The target was a putative ATP-dependent zinc protease domain-containing protein from the DPANN group, possibly a single domain of it: MGEYKTLNGKILIGLTEKVNIEHDNGKKNVIAKIDTGATKSSIDTNLAAELRLGPVIKSKLVKSAHGSKLRPIIEATIELAGKNIKSEFTLADRDHMKYRILIGQNILRNGFLIDPGK

The starting binder was a nanobody of 121 residues: QVQLVETGGGLVQPGGSLRLSCTASGFTITTYLMHWVRQAPGKGLEWLSSILAAFNFTSYADSVKGRFTISRDNAKNTLYLQMNSLQPDDTAVYFCARDRVGDDSGSHYYWGQGTQVTVSS

Computed backbone of the complex, before any changes:
Amino acid sequence: MGEYKTLNGKILIGLTEKVNIEHDNGKKNVIAKIDTGATKSSIDTNLAAELRLGPVIKSKLVKSAHGSKLRPIIEATIELAGKNIKSEFTLADRDHMKYRILIGQNILRNGFLIDPGK
Amino acid sequence: QVQLVETGGGLVQPGGSLRLSCTASGFTITTYLMHWVRQAPGKGLEWLSSILAAFNFTSYADSVKGRFTISRDNAKNTLYLQMNSLQPDDTAVYFCARDRVGDDSGSHYYWGQGTQVTVSS
Repeated sequence: MGEYKTLNGKILIGLTEKVNIEHDNGKKNVIAKIDTGATKSSIDTNLAAELRLGPVIKSKLVKSAHGSKLRPIIEATIELAGKNIKSEFTLADRDHMKYRILIGQNILRNGFLIDPGK
Repeated sequence: QVQLVETGGGLVQPGGSLRLSCTASGFTITTYLMHWVRQAPGKGLEWLSSILAAFNFTSYADSVKGRFTISRDNAKNTLYLQMNSLQPDDTAVYFCARDRVGDDSGSHYYWGQGTQVTVSS
């Protein structure tokens, strides 16, 4: 859509945005959380399986207060504010979360500015 | 409600084998990242293995690689851990877990009650 404003050549987006996830049978539209505090983007494992995304290309072991936690990583292409971006996503159980997709710094560095008021 | 029940623990001699089971209810294990972790006496949680069956993905900690095998039976909604060449430092309570993202620290688990494995002569 042509409704996204730009500032100094960057696309202005909010704290949530509609994104399209590319998969074998087309695109899936979902609302994603925009999270400048996250280094990597994430997709709910059940959603990723439904869309037949993957394969898992690597994994990351993350330590926490509750012990070590493994995060599988896939590549996927999303459309965010009219821009197609192929990037890495961790797979995590977000079934209980309001937003099943989280867009982090690895995607946001591709020419976006965030306006919390938008 | 999500529930996980571990069974198959017990006493075994060094060099022995055990197979642990984890039966899940309230969800289908195939599309969730499932883990085996353990807690030795006086120690923190140690991640051992993970499976994400829908993606044909398995992974192992170096400490158990080659000795432990994670698997599942989708019809029984059950996760397994085959443990071979057990040694006394494998003595621990073993848990299966379903990982989930939390609000505050980024991660929470659904846990089973655990099953005790004791390796001793």

The site included a helical patch around target T45 to A49, nonpolar side chains at V56, L70, P72 and L91, a basic pair at K69 and R71, and a loop carrying the acidic D93 and D95 beside H96. Numbering is sequential along each chain and follows no antibody scheme. All structures and changes in binding came from a computer model assessing predicted interfaces, and none was measured.

The first design made the CDR2 edit F57I, where the phenylalanine had rested against target V56, S59, L70 and P72. Predicted binding was reduced, and the start was retained. The model could not place this binder reliably, so there were no new contacts to read, but a short, branched side chain may cover this surface less well than a flat ring.

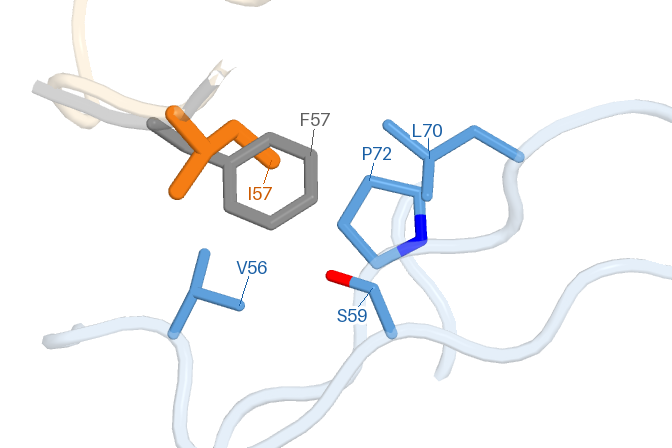
F57I is shown near target V56, S59, L70 and P72, with the old side chain gray, the new one orange and target residues blue. Each close-up shows one of several predicted models, with close polar atoms joined by dashes; the text counts only contacts that most of the models share.

S50R+F55M changed two CDR2 residues. The serine had touched target L70, while the phenylalanine had lain among target A48, A49, L53, G54, V56 and L91. This design came out far behind in the prediction, with no dependable bound arrangement. Crowding at binder position 50 or loss of the ring at 55 could have been responsible, and the pair did not separate them.

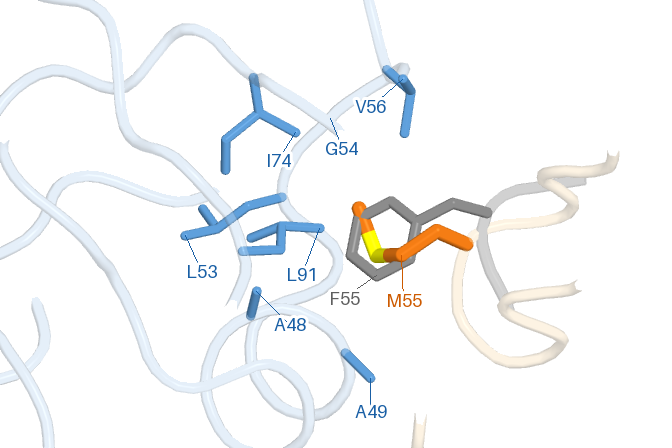
F55M is shown among target A48, A49, L53, V56 and L91.

In CDR3, V101G removed a side chain that had touched target A92 and R94, at a residue whose backbone hydrogen-bonded to target D93 and H96. Predicted binding was essentially unchanged, and valine stayed. The glycine backbone bonded to target K69 instead, and binder R100 lost its hydrogen bond to target H96. The contacts did not explain why these losses cost so little.

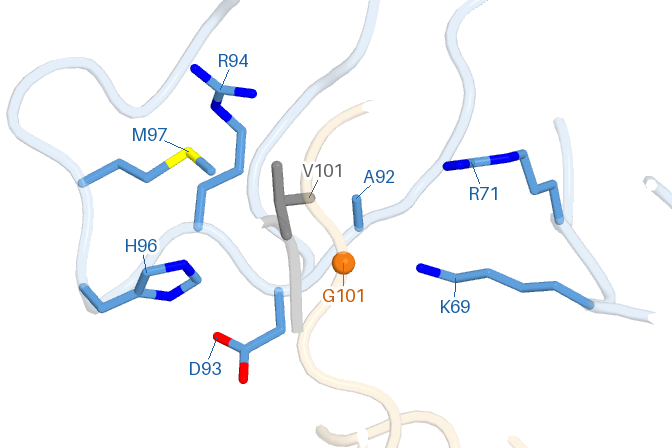
V101G is shown with target K69, A92, D93, R94 and H96.

L52M replaced a CDR2 leucine that had leaned on target T45. The modelled interface deteriorated sharply relative to the start, and the binder's placement became uncertain. Since both residues are nonpolar and similar in size, the branched shape of leucine probably mattered.

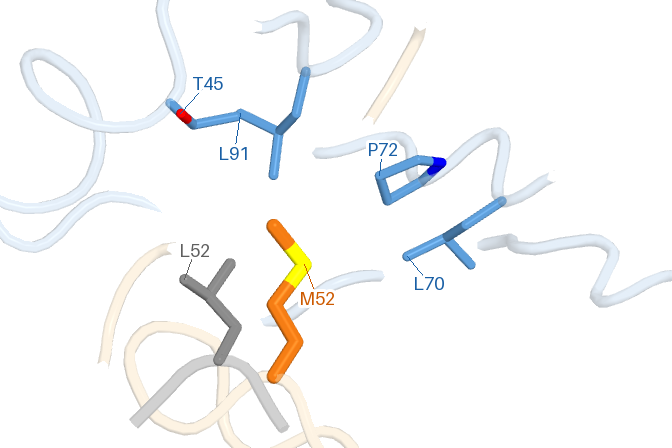
L52M is shown beside target T45, L70, P72 and L91.

The CDR1 edit Y32H exchanged a tyrosine that had lain against target D93 and hydrogen-bonded to D95. It was predicted to be harmless, but offered no gain and was not kept. Histidine only grazed target N46, D93 and D95. New contacts from binder D103 to target H96 and binder H108 to target K69 may have offset the losses here and elsewhere.

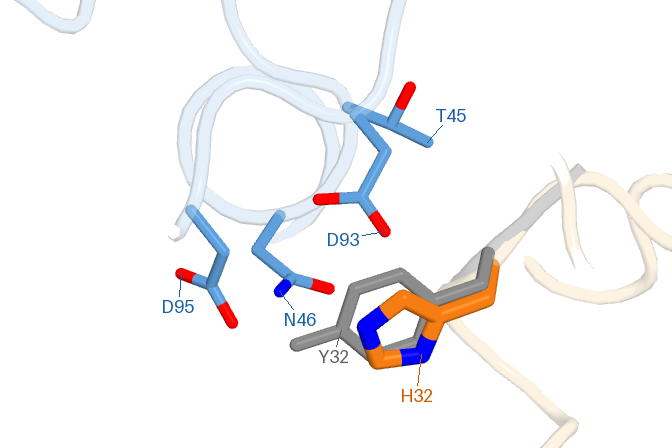
Y32H is shown near target N46, D93 and D95.

L33A+S50T altered a CDR1 leucine that had touched target P72 and the serine next to target L70. The result was a poorer predicted binder than the start. Alanine scarcely reached target T45, threonine kept the L70 contact, and binder T31 lost its hydrogen bond to target N46. Lost bulk at binder position 33 was a plausible cause, although the threonine could also have contributed.

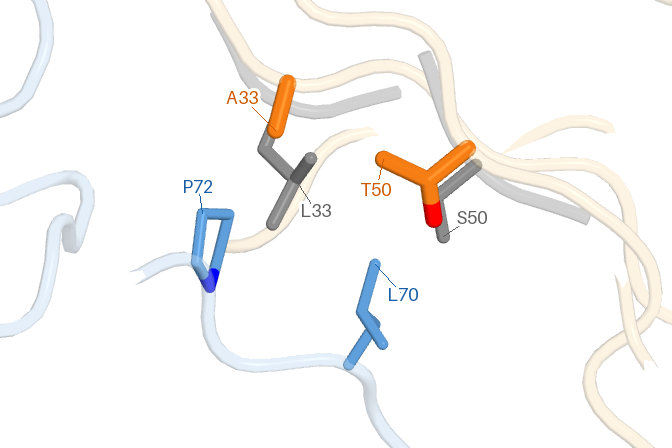
L33A+S50T is shown with target L70 and P72.

S50R was then made alone, again replacing the serine against target L70. Predicted binding was greatly reduced, and no trustworthy complex emerged. Arginine was therefore sufficient for a large loss, probably because a long, charged side chain fitted badly beside that leucine.

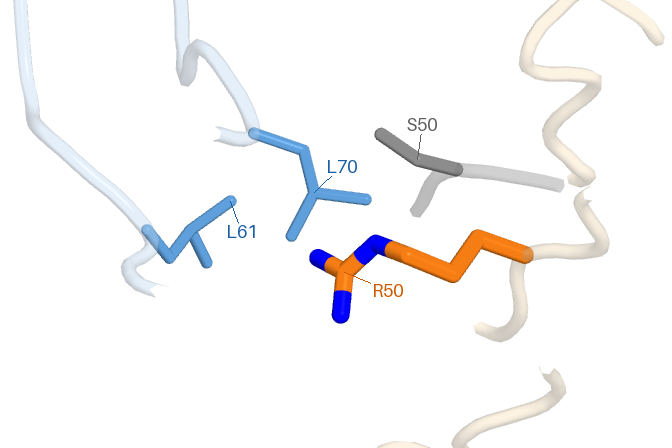
S50R is shown beside target L61 and L70.

F55V exchanged the ring that had spanned target A48, A49, L53, G54, V56 and L91. It was predicted to be very harmful, and the start remained the best design so far. The model again found no convincing placement. This broad nonpolar patch seemed to need a large ring, a reading also consistent with the earlier design containing F55M.

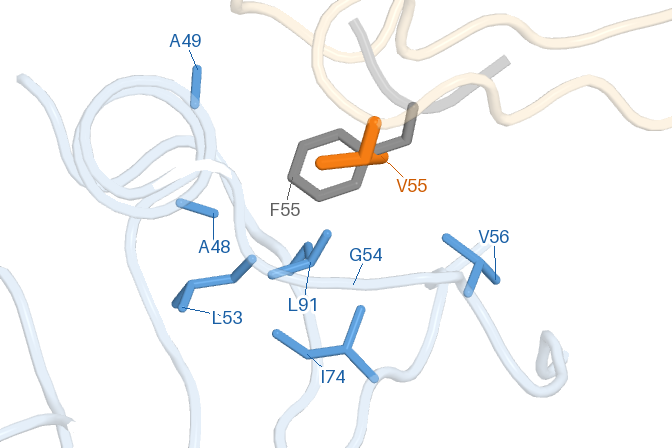
F55V is shown among target A48, A49, L53, V56 and L91.

F57W+D99E changed the phenylalanine over target V56, S59, L70 and P72, along with a CDR3 aspartate that had formed a salt bridge with target K69. Predicted binding was improved, and both edits were carried forward. Tryptophan covered target V56, L70, R71 and P72 and hydrogen-bonded to target S59, while glutamate formed salt bridges with both K69 and R71. An indole offers more surface and a hydrogen-bond donor, and glutamate reaches farther than aspartate. Either could have helped, but neither was tested alone.

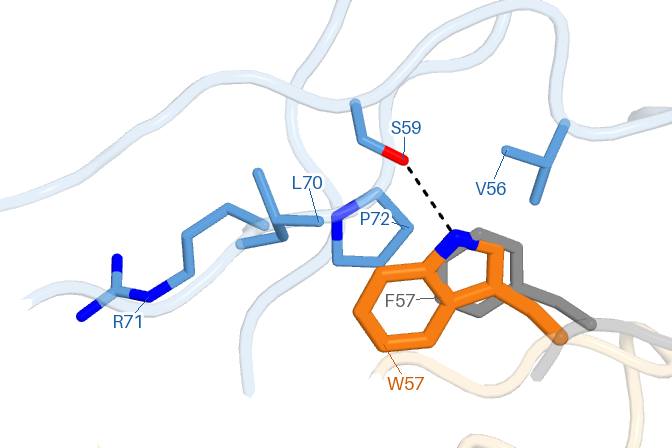
F57W is shown with target V56, S59, L70, R71 and P72.

On that background, L33I replaced a leucine that now only brushed target R71. The design came out ahead in the prediction and became the best design so far. Isoleucine settled against target T45 and P72, and binder W57 gained packing against target S59. With size unchanged, branching nearer the backbone apparently suited this space better.

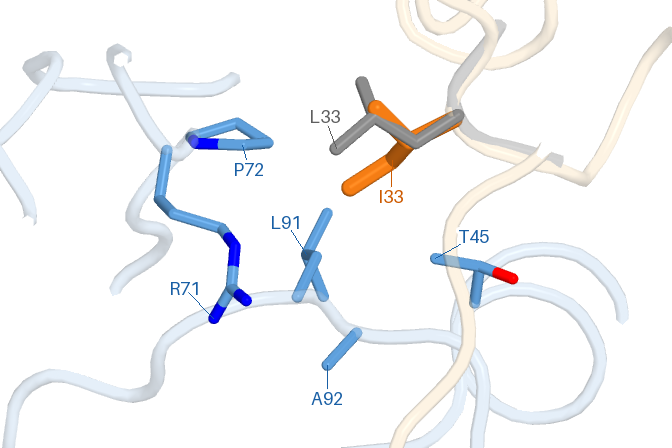
L33I is shown near target T45, R71, P72 and L91.

T31V changed a CDR1 threonine that had touched and hydrogen-bonded to target N46, with a backbone bond to target T45. Predicted binding stayed about level, so threonine was retained. Valine kept the backbone bond and touched target N46 and A49. The added nonpolar contact may have balanced the loss of the hydroxyl's hydrogen bond.

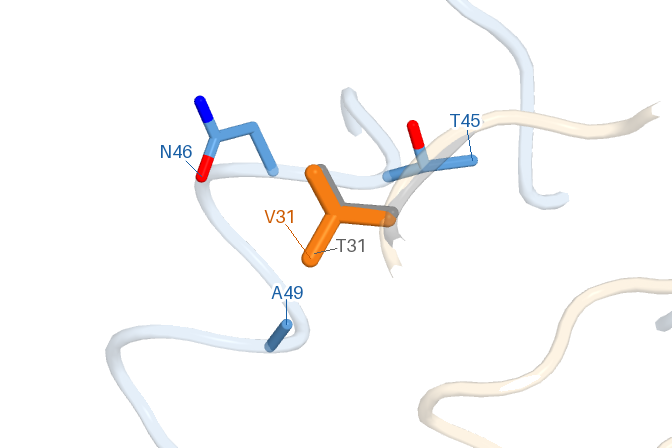
T31V is shown beside target T45, N46 and A49.

S50T+G102L enlarged two lightly engaged residues, the serine just reaching target L70 and a CDR3 glycine skimming target H96 and M97. The modelled interface deteriorated greatly, and the pair was dropped. Neither new residue held a consistent target contact, and binder I33, W47 and W57 lost packing against target P72, L70 and S59, respectively. Added bulk or lost glycine flexibility may have shifted the binder, though neither edit could be blamed alone.

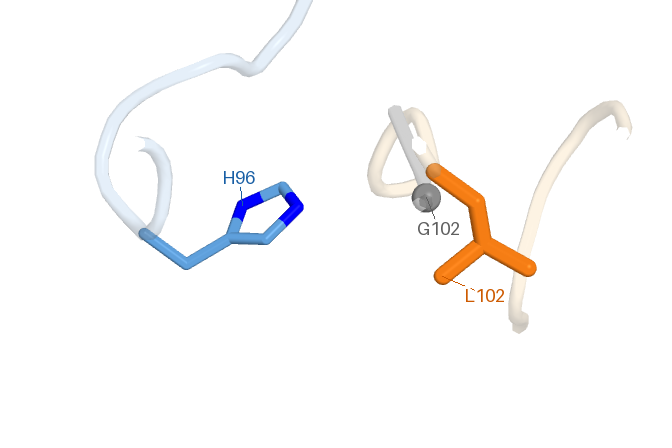
G102L is shown near target H96.

Y32K replaced the tyrosine, which at this stage touched target N46 and D93 and hydrogen-bonded to N46 and D95. The edit was predicted to be helpful and joined the best design so far. Lysine lay against target D93 and formed salt bridges with both D93 and D95. A positive charge likely complemented this acidic loop better than tyrosine or the mostly neutral histidine had.

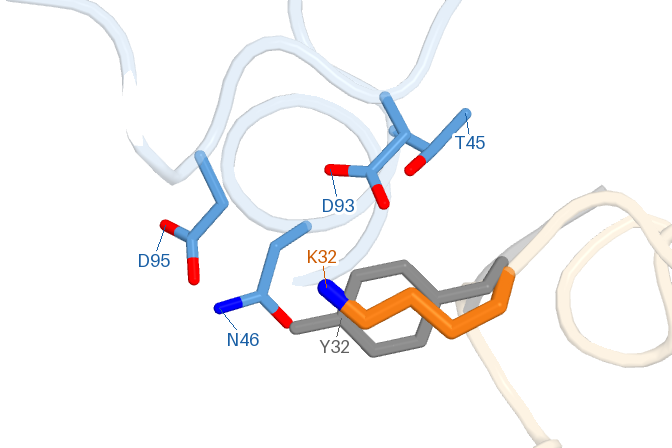
Y32K is shown with target N46, D93 and D95.

In CDR3, Y109E exchanged a tyrosine that by now rested on target H66. Predicted binding was reduced, and tyrosine stayed. Glutamate made only glancing contact with H66 and gained no salt bridge to nearby target K69, so it probably gave up ring packing for little return.

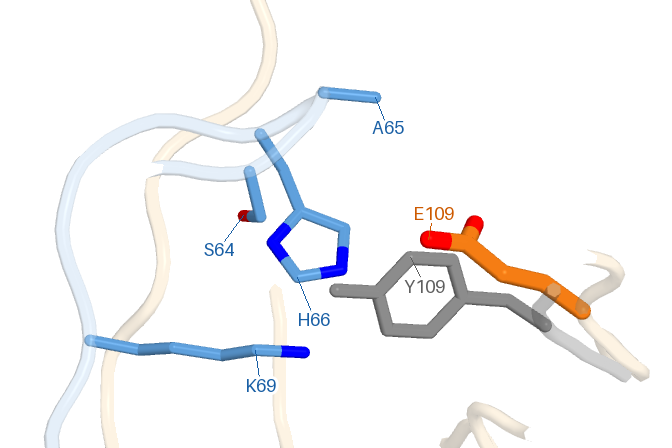
Y109E is shown near target S64, A65, H66 and K69.

L52A shortened the leucine lying against target T45 and L91. This was a much poorer predicted binder and was set aside. Alanine had no lasting contact with the target, and binder T31 and I33 lost their respective backbone bond and packing with target T45. The leucine seemed both to fill a space and to help position its neighbours.

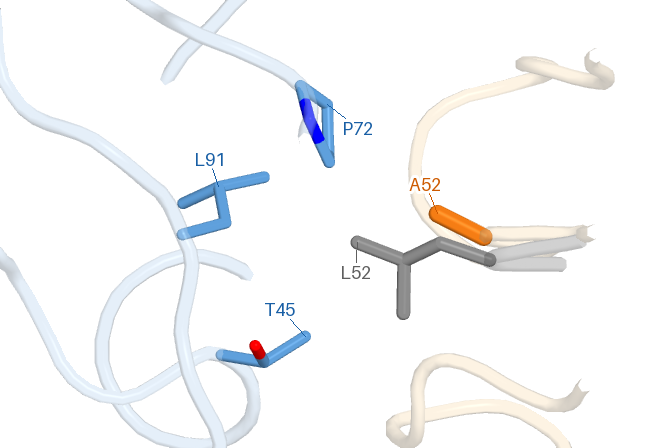
L52A is shown beside target T45, P72 and L91.

K32H replaced the lysine that bridged target D93 and D95. It came out behind in the prediction, so lysine was kept. Histidine made a hydrogen bond to D93 but neither salt bridge. The same residue had earlier matched tyrosine, which supported charge as the source of lysine's advantage.

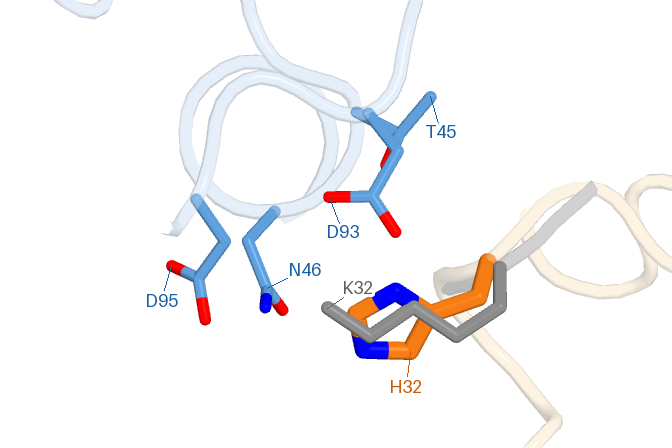
K32H is shown near target N46, D93 and D95.

L52F+E99W put rings in place of the leucine against target T45 and L91 and the glutamate paired with target K69. The pair was predicted to be harmful and was not adopted. Phenylalanine kept both of leucine's contacts, while tryptophan touched target S68 and K69 without a salt bridge. Binder framework residues L45 and W47 also lost contacts with target H66. The missing charge was a reasonable suspect, but an effect of the larger residue at 52 could not be excluded.

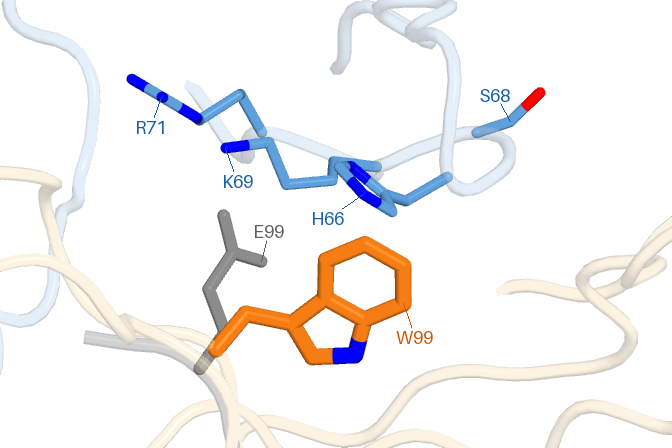
E99W is shown with target H66, S68, K69 and R71.

I33V+R98H changed the isoleucine against target T45 and P72 and a CDR3 arginine that had formed a salt bridge with target D93. Predicted binding was greatly reduced, and neither edit was kept. Valine held only P72, and histidine touched and hydrogen-bonded to D93 without a salt bridge. Binder L52 also lost target L91. Thinner packing and lost charge may both have contributed.

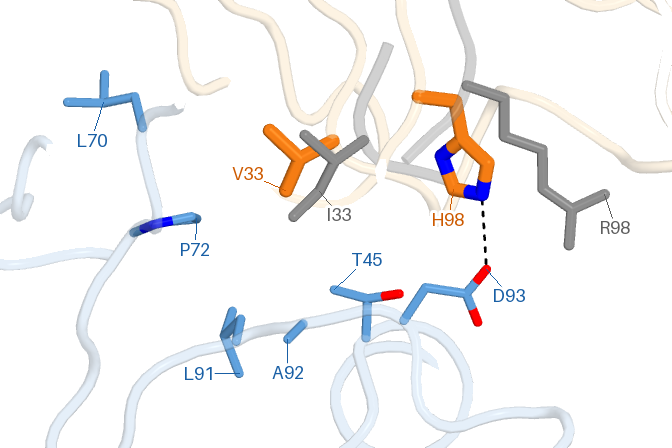
I33V+R98H is shown near target T45, P72, L91 and D93.

The best design overall carried Y32K+L33I+F57W+D99E. It came out far ahead of the start in the prediction, with a confidently modelled interface, and had this sequence: QVQLVETGGGLVQPGGSLRLSCTASGFTITTKIMHWVRQAPGKGLEWLSSILAAFNWTSYADSVKGRFTISRDNAKNTLYLQMNSLQPDDTAVYFCARERVGDDSGSHYYWGQGTQVTVSS

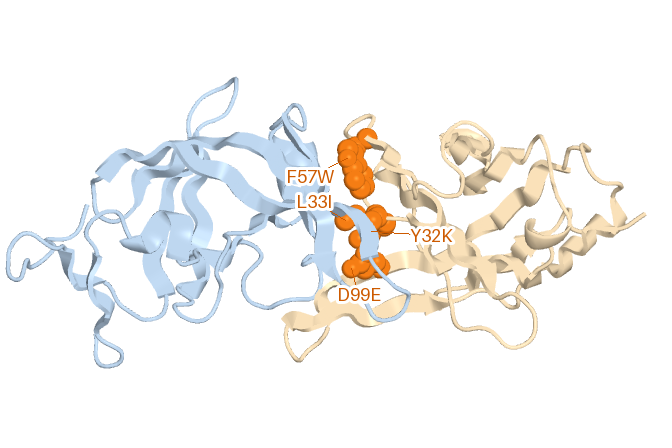
The whole final complex is shown with the target pale blue, the binder pale orange and side chains that differ from the start as orange spheres.

Taken together, the predictions favored a closely fitted nonpolar centre. Binder position 55 called for an aromatic ring over target A48, A49, V56 and L91. Position 57 also favored a ring, over target V56, L70, R71 and P72, with tryptophan coming out ahead when accompanied by D99E. Isoleucine at binder 33 and leucine at 52 supplied branched shapes beside target T45, where even swaps of similar size mattered.

Around that centre, the predictions favored complementary charge, with binder K32 and R98 facing the target's acidic loop and binder E99 facing target K69. Of these, only position 32 was tested alone. Binder Y109 and the framework residues L45, W47 and W111 gathered around target H66, while binder R100 and V101 engaged the loop from target D93 to M97. The binder tolerated T31V and V101G without gain. The changes to avoid, on these predictions, were arginine at binder 50, methionine or alanine at 52, loss of the rings at 55 and 57, and glutamate at 109. Removing the charges at 98 and 99 or enlarging G102 also looked unfavorable, though that evidence came only from paired edits.